# A nanobody against a ParB/Sulfiredoxin domain-containing protein

The target is a ParB/Sulfiredoxin domain-containing protein from Desulfatirhabdium butyrativorans.

Target sequence: MSVFDYFIPTERSRILPLSRIQPREAVDPVRLERALEKMALAKSGILPKRRPIQVSCNPSGNYRVIDGNTTYYALVQLGEDAGVVEVVGE

Starting nanobody, numbered sequentially along the chain: QVQLQESGGGLVQPGGSLRLSCTASESMFNLVLVGWYRQISGKERELVARITRSGKFIDYSDSVKGRFTITRDNTKNTVYLQMNSLKRGDTAVYYCNAPDTSGRPPSKIWGQGTQVTVSS

All structures and outcomes are computed rather than measured, with each effect judged by comparing predicted interfaces.

## The CDR2 and CDR3 contacts

The first mutant, R50Y + G103E, ranks lower than the starting sequence. In the binder's CDR2, R50 lies against target L78 and hydrogen-bonds to its backbone, while G103 in CDR3 only grazes target Y73. The mutant cannot be placed on the target with confidence. Tyrosine may be unable to reproduce arginine's flexible reach, or glutamate may not fit where there was no side chain.

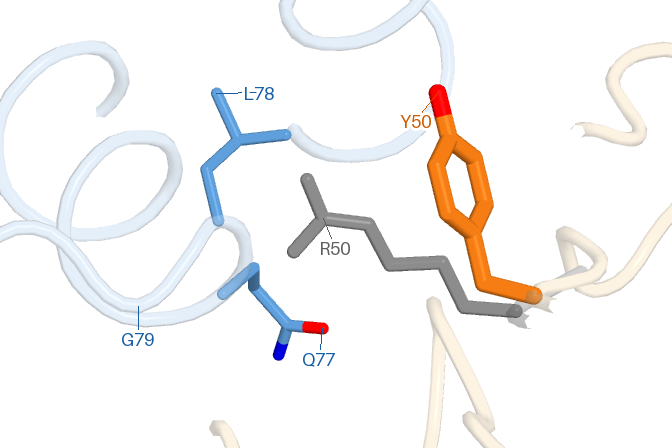
R50Y beside target Q77, L78 and G79, with the old side chain in gray, the new one in orange and target residues in blue. These views use one predicted model apiece and draw its polar contacts as dashes; the text counts only contacts that most of the models share.

T101I + R104V, both in CDR3, ranks higher. T101 touches target V27 and Y73, and isoleucine keeps these contacts while reaching target P29 and L32. Valine at 104 gives up arginine's hydrogen bonds to the backbone of target P23 and R24, but stays against target P23 and E25 and adds A26. Elsewhere, binder P105 meets target P23, and binder R53 gains a backbone hydrogen bond to target E33. Trading a hydroxyl for hydrocarbon plausibly suits the nonpolar patch around 101, although the credit belongs to the pair. This mutant becomes the parent sequence.

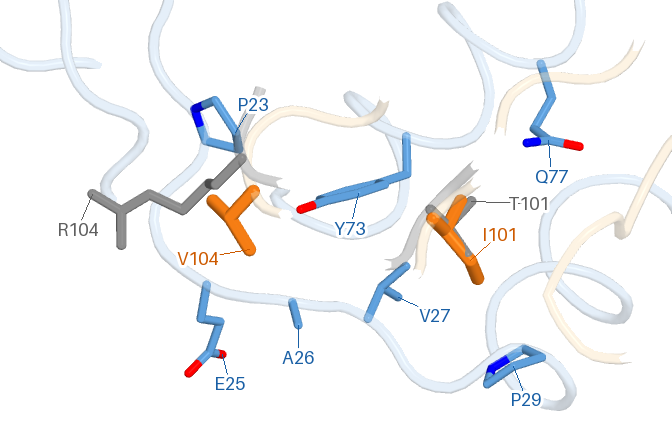
T101I + R104V among target P23, E25, A26, V27, P29 and Y73.

R53Y + V104I ranks about level with the parent sequence and is not kept. R53 in CDR2 forms a salt bridge and a backbone hydrogen bond with target E33, which tyrosine hardly reaches. Isoleucine at 104 holds target E25 and A26 but lets go of P23. The salt bridge appears dispensable, perhaps because pairing two charges gains little over leaving both in water.

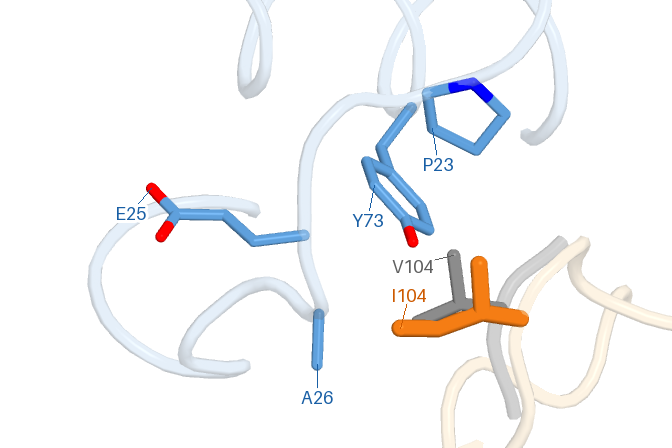
V104I beside target P23, E25, A26 and Y73.

With S54K + I101L, the design ranks lower. Lysine at CDR2 position 54 retains the backbone hydrogen bond to target E33, but replaces serine's side-chain hydrogen bond with simple packing. Leucine at 101 keeps target V27, L32 and Y73 and loses P29, and binder P105 parts from target P23. The missing hydroxyl, the altered branching at 101 or both could be responsible.

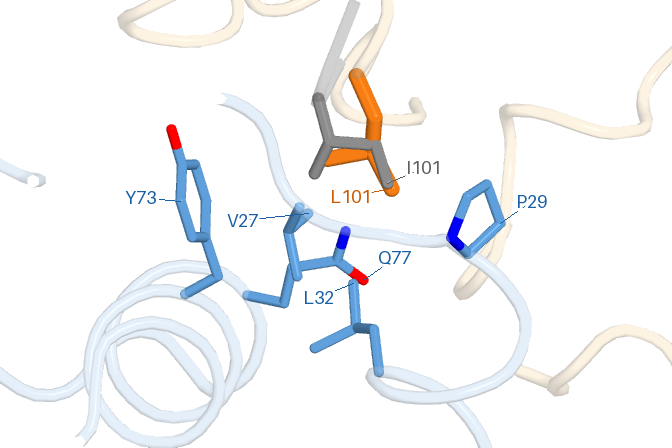
I101L among target V27, P29, L32 and Y73.

## Along the target helix from P29 to A40

N30M leaves the ranking essentially unchanged. Asparagine at this CDR1 position only brushes target P29, whereas methionine rests against it, and binder G103 gains a backbone hydrogen bond to target Y73. These additions bring no evident benefit, and the parent sequence keeps N30.

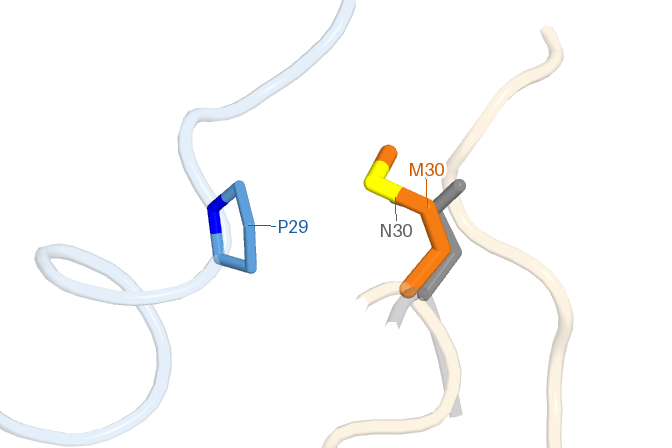
N30M next to target P29.

T52I also ranks about the same and is set aside. T52 in CDR2 touches target E33 and hydrogen-bonds to it. Isoleucine cannot make that bond, but spreads across target E33, L36 and E37. The backbone bond from binder G103 to target Y73 appears, while that from binder R53 to target E33 goes, as does the contact of binder K56 with target E37. Wider packing may roughly repay the lost polar contacts.

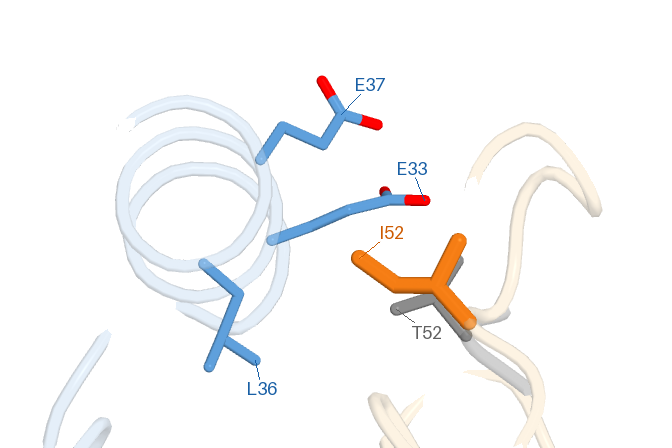
T52I beside target E33, L36 and E37.

## Target L78 and the patch around Y73

L33Y + R50E ranks far lower. In the parent sequence, L33 of CDR1 sits among target L36, Q77 and L78 and makes a backbone hydrogen bond to Q77, while binder R50 also holds target L78. The mutant has no reliable pose. Tyrosine may be too large for leucine's place, and glutamate cannot donate a hydrogen bond as arginine does, so either edit could disrupt this region.

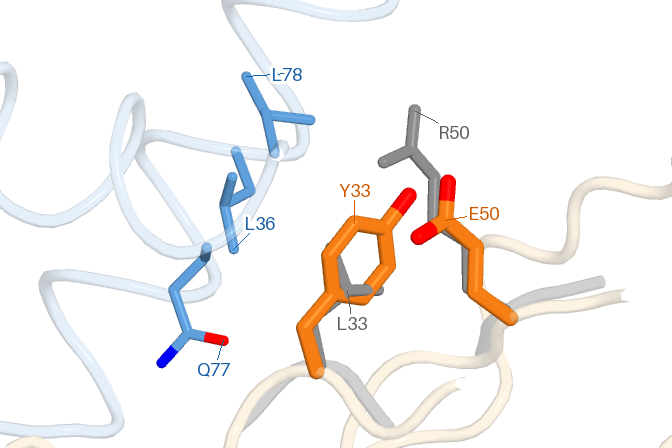
L33Y + R50E with target L36, Q77 and L78.

The mutant K56E + I101L ranks lower than the parent sequence. K56 in CDR2 lies against target E37, so glutamate there brings negative charges close together. Leucine at 101 again misses target P29. Charge repulsion and poorer packing are both reasonable explanations, and this mutant does not separate them.

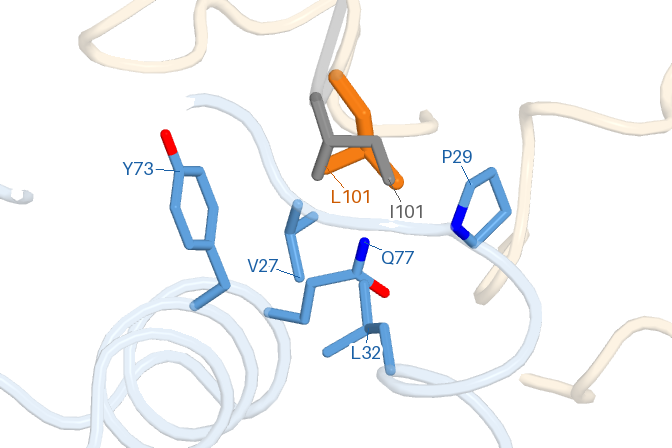
I101L with target V27, P29, L32, Y73 and Q77.

F29M + I101M ranks lower as well. F29 in the binder's CDR1 rests on target P29, but methionine finds no lasting contact. At binder position 101, methionine keeps target V27 and L32 while losing P29 and Y73. Flexible side chains may cover this surface less well than the stiffer ones they replace.

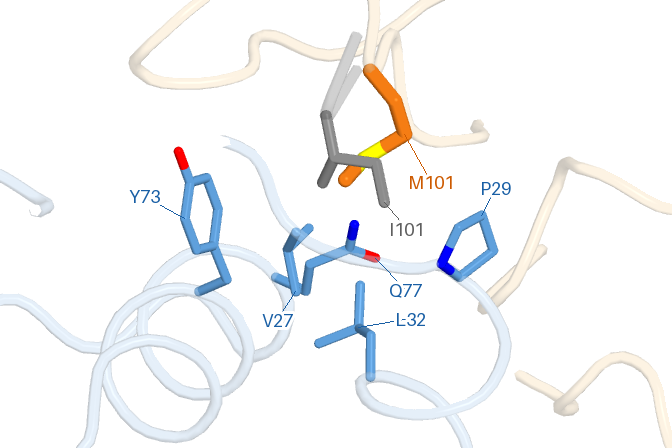
I101M among target V27, P29, L32 and Y73.

For R53Q + I101V the ranking holds about steady, and neither edit is adopted here. Glutamine at 53 loses arginine's bonds to target E33 and only skims that residue and target P29. Valine at 101 retains target L32 and Y73 but not V27 or P29. Binder G103 gains its backbone bond to target Y73, and binder K56 leaves target E37. Since valine also misses target P29, that loss alone is unlikely to explain the leucine and methionine mutants. Branching at the beta carbon, shared by valine and isoleucine, may matter more, although the accompanying edits leave this uncertain.

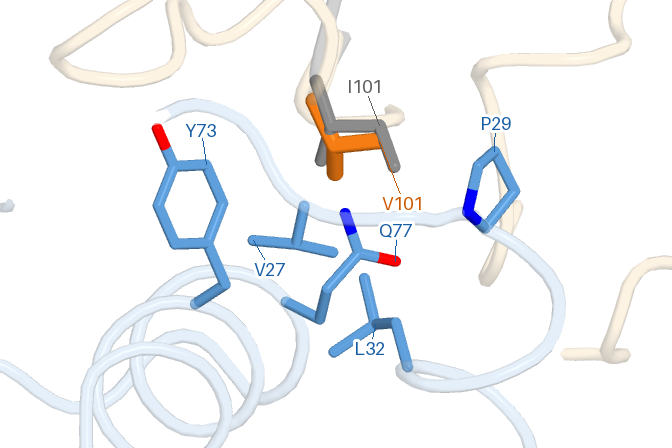
I101V among target V27, P29, L32 and Y73.

## Where the target helices meet

V32F, on its own, ranks far lower. V32 in the binder's CDR1 nestles against target P29, L32 and E33, and with phenylalanine the prediction settles on no trustworthy arrangement. The likely reason is steric: a space that suits valine may have no room for an aromatic ring.

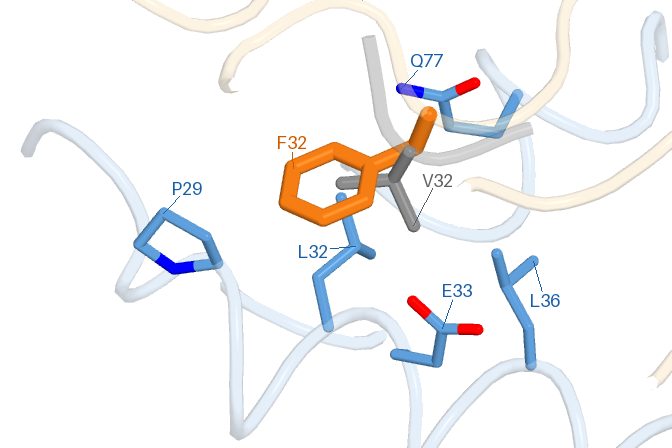
V32F with target P29, L32, E33 and L36.

L33I ranks on a par with the parent sequence, which keeps its leucine. Isoleucine preserves the packing against target L36 and Q77 and the backbone hydrogen bond to Q77. It loses target L78, while binder G103 gains the backbone bond to target Y73. The position seems to tolerate a different aliphatic shape of the same size.

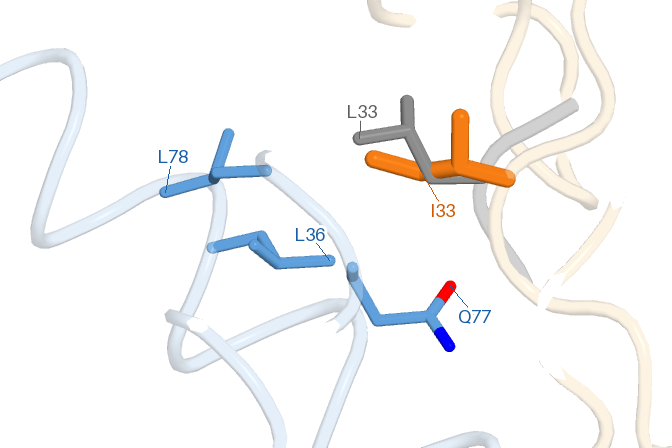
L33I beside target L36, Q77 and L78.

R50Y + I101M ranks far lower. In the parent sequence, R50 holds target L78 and I101 covers target V27, P29, L32 and Y73, but the mutant's placement is too uncertain to assign new contacts. Methionine at 101 still allows a pose when paired with F29M, whereas both mutants carrying R50Y lack one, so suspicion falls mainly on the loss of arginine.

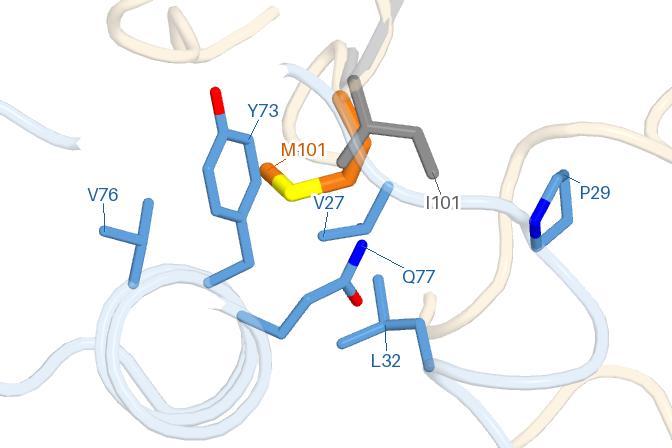
I101M with target V27, P29, L32, Y73 and V76.

## Around target Q77 and E33

The single edit P99V ranks higher and enters the parent sequence. At this CDR3 position, proline and valine both lie against target V76 and Q77 and make a backbone hydrogen bond to Q77. Elsewhere, binder R53 loses its backbone bond to target E33. The contacts do not explain the gain, though removing proline's ring may let the loop sit more comfortably.

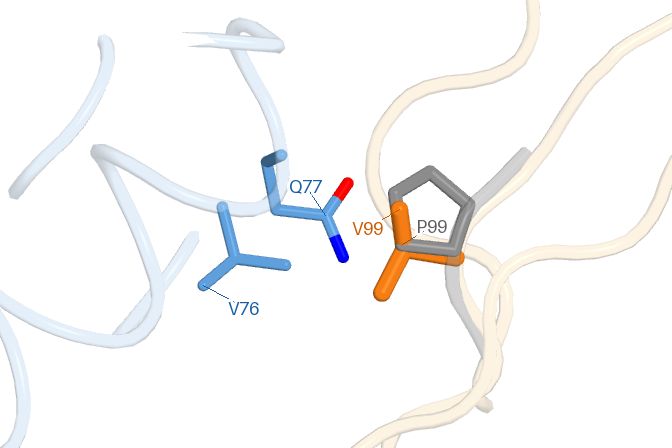
P99V next to target V76 and Q77.

Against this new parent sequence, R50I + P105I ranks far lower. The edits replace the arginine that bonds to the backbone of target L78 and the CDR3 proline that touches target P23, and no dependable pose remains. An isoleucine side chain cannot hydrogen-bond, which fits a need for arginine at 50, but a change in CDR3 shape may contribute.

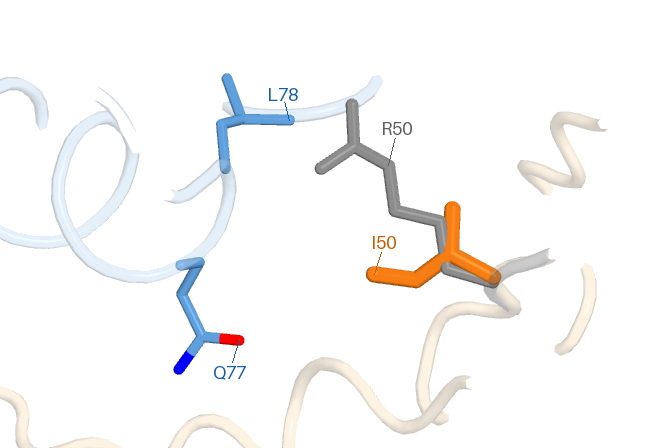
R50I near target Q77 and L78, with the mutant laid onto the pose of the parent sequence.

R53Q + K56T ranks higher, and both edits are carried forward. Glutamine at 53 gives up the salt bridge to target E33 and makes only glancing contact with target P29 and E33. Where K56 leans on target E37, threonine hydrogen-bonds to target E33 through both side chain and backbone. Binder G55 adds a backbone bond to the same glutamate, and binder F57 gains contact with target L78. A cluster of short, neutral donors may hold the carboxylate better than a long, mobile arginine does. The new bonds point to K56T, but no mutant tests it alone.

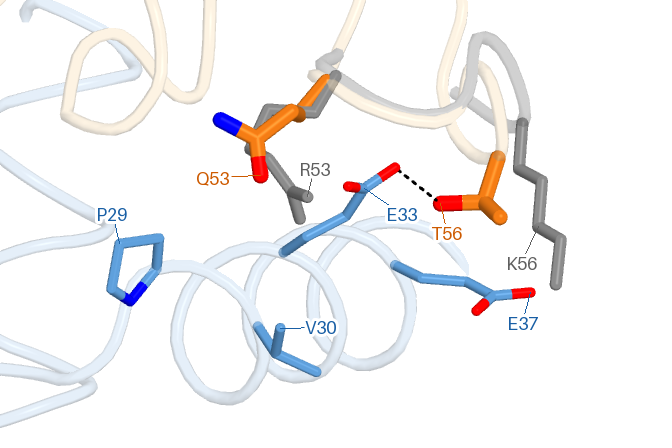
R53Q + K56T with target P29, V30, E33 and E37.

## CDR3 from target V76 to the P23 loop

P106W ranks far lower than the updated parent sequence. P106 in CDR3 rests on target Y73. Tryptophan keeps that contact, adds target V76 and hydrogen-bonds to target Y72, yet in CDR2 both G55 and T56 lose their backbone bonds to target E33. The bulky ring, or the loss of proline's rigidity, may shift the binder enough that local gains cost contacts across the interface.

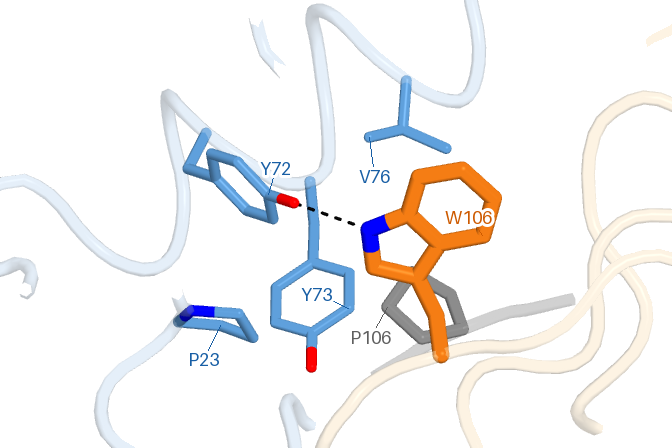
P106W among target P23, Y72, Y73 and V76.

With R50L + V99I, the design again ranks far lower. No credible pose emerges to show what becomes of the contacts of R50 with target L78, or of V99 with target V76 and Q77. Valine to isoleucine is a modest change, so the pattern at position 50 makes the missing arginine the likelier cause, though crowding at 99 is possible.

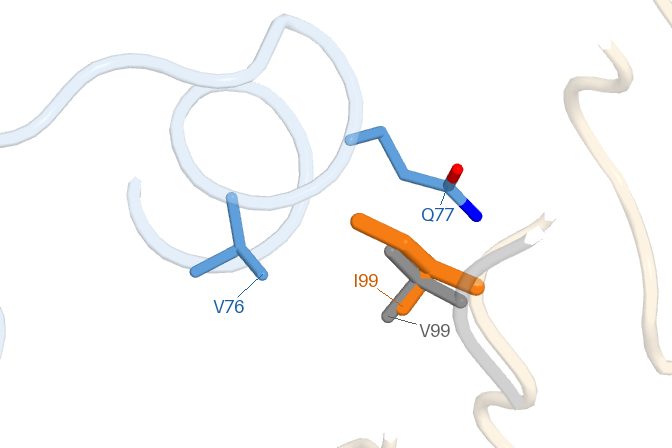
V99I next to target V76 and Q77.

V99T + V104Y ranks far lower too. Threonine at 99 keeps the backbone bond to target Q77 but loses valine's packing against target V76 and Q77. Tyrosine at 104 touches target P23 and bonds to its backbone, while giving up target E25 and A26. Binder I101 also loses target Y73, and binder P105 loses target P23. A polar group at 99, a large ring at 104 or both appear to loosen the packing along CDR3.

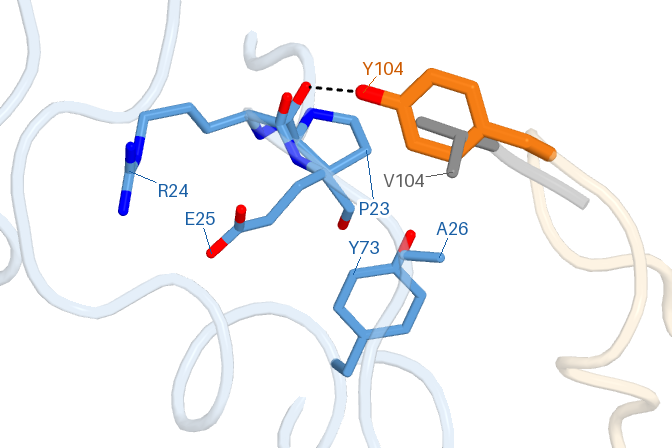
V104Y beside target P23, R24, E25, A26 and Y73.

## The whole interface

The best design carries R53Q + K56T + P99V + T101I + R104V. It ranks far higher than the starting sequence, and its interface is predicted with moderate confidence.

Final sequence: QVQLQESGGGLVQPGGSLRLSCTASESMFNLVLVGWYRQISGKERELVARITQSGTFIDYSDSVKGRFTITRDNTKNTVYLQMNSLKRGDTAVYYCNAVDISGVPPSKIWGQGTQVTVSS

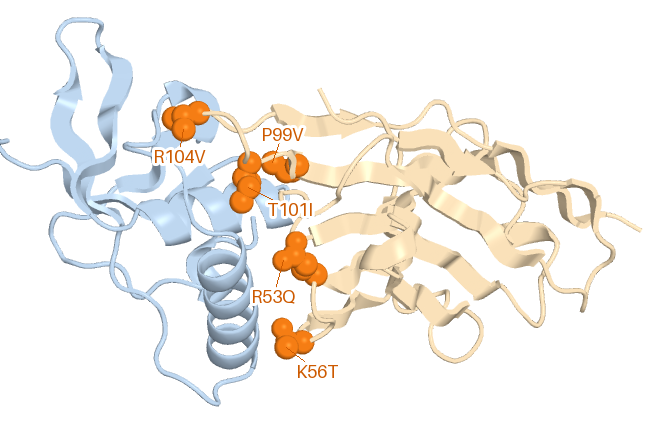
The whole final complex, with the target in pale blue, the binder in pale orange and the side chains that differ from the start as orange spheres.

The predictions favor compact nonpolar side chains over much of this site. In CDR1, V32 fits against target P29, L32 and E33, with binder F29 also on target P29, and leucine or isoleucine at binder position 33 meets target Q77. In CDR3, they favor valine at 99 against target V76 and Q77, isoleucine or perhaps valine at 101 against target L32 and Y73, and valine or perhaps isoleucine at 104 along the target loop from P23 to A26. The binder's prolines at 105 and 106 stay against target P23 and Y73, respectively.

The favored polar contacts gather at target L78 and E33. Binder R50 bonds to the backbone of target L78, and every mutant replacing it ranks lower and lacks a reliable pose, although each carries another edit. Target E33 is met by the hydroxyls of binder T52, S54 and T56 and the backbone of binder residues 54 to 56, with no apparent need for a salt bridge from 53.

The predictions argue most directly against large aromatic side chains at binder positions 32 and 106. On the weaker evidence of paired edits, they also disfavor replacing R50, and placing methionine at 29, tyrosine at 33 or 104, lysine at 54, a negative charge at 56, threonine at 99, or leucine or methionine at 101.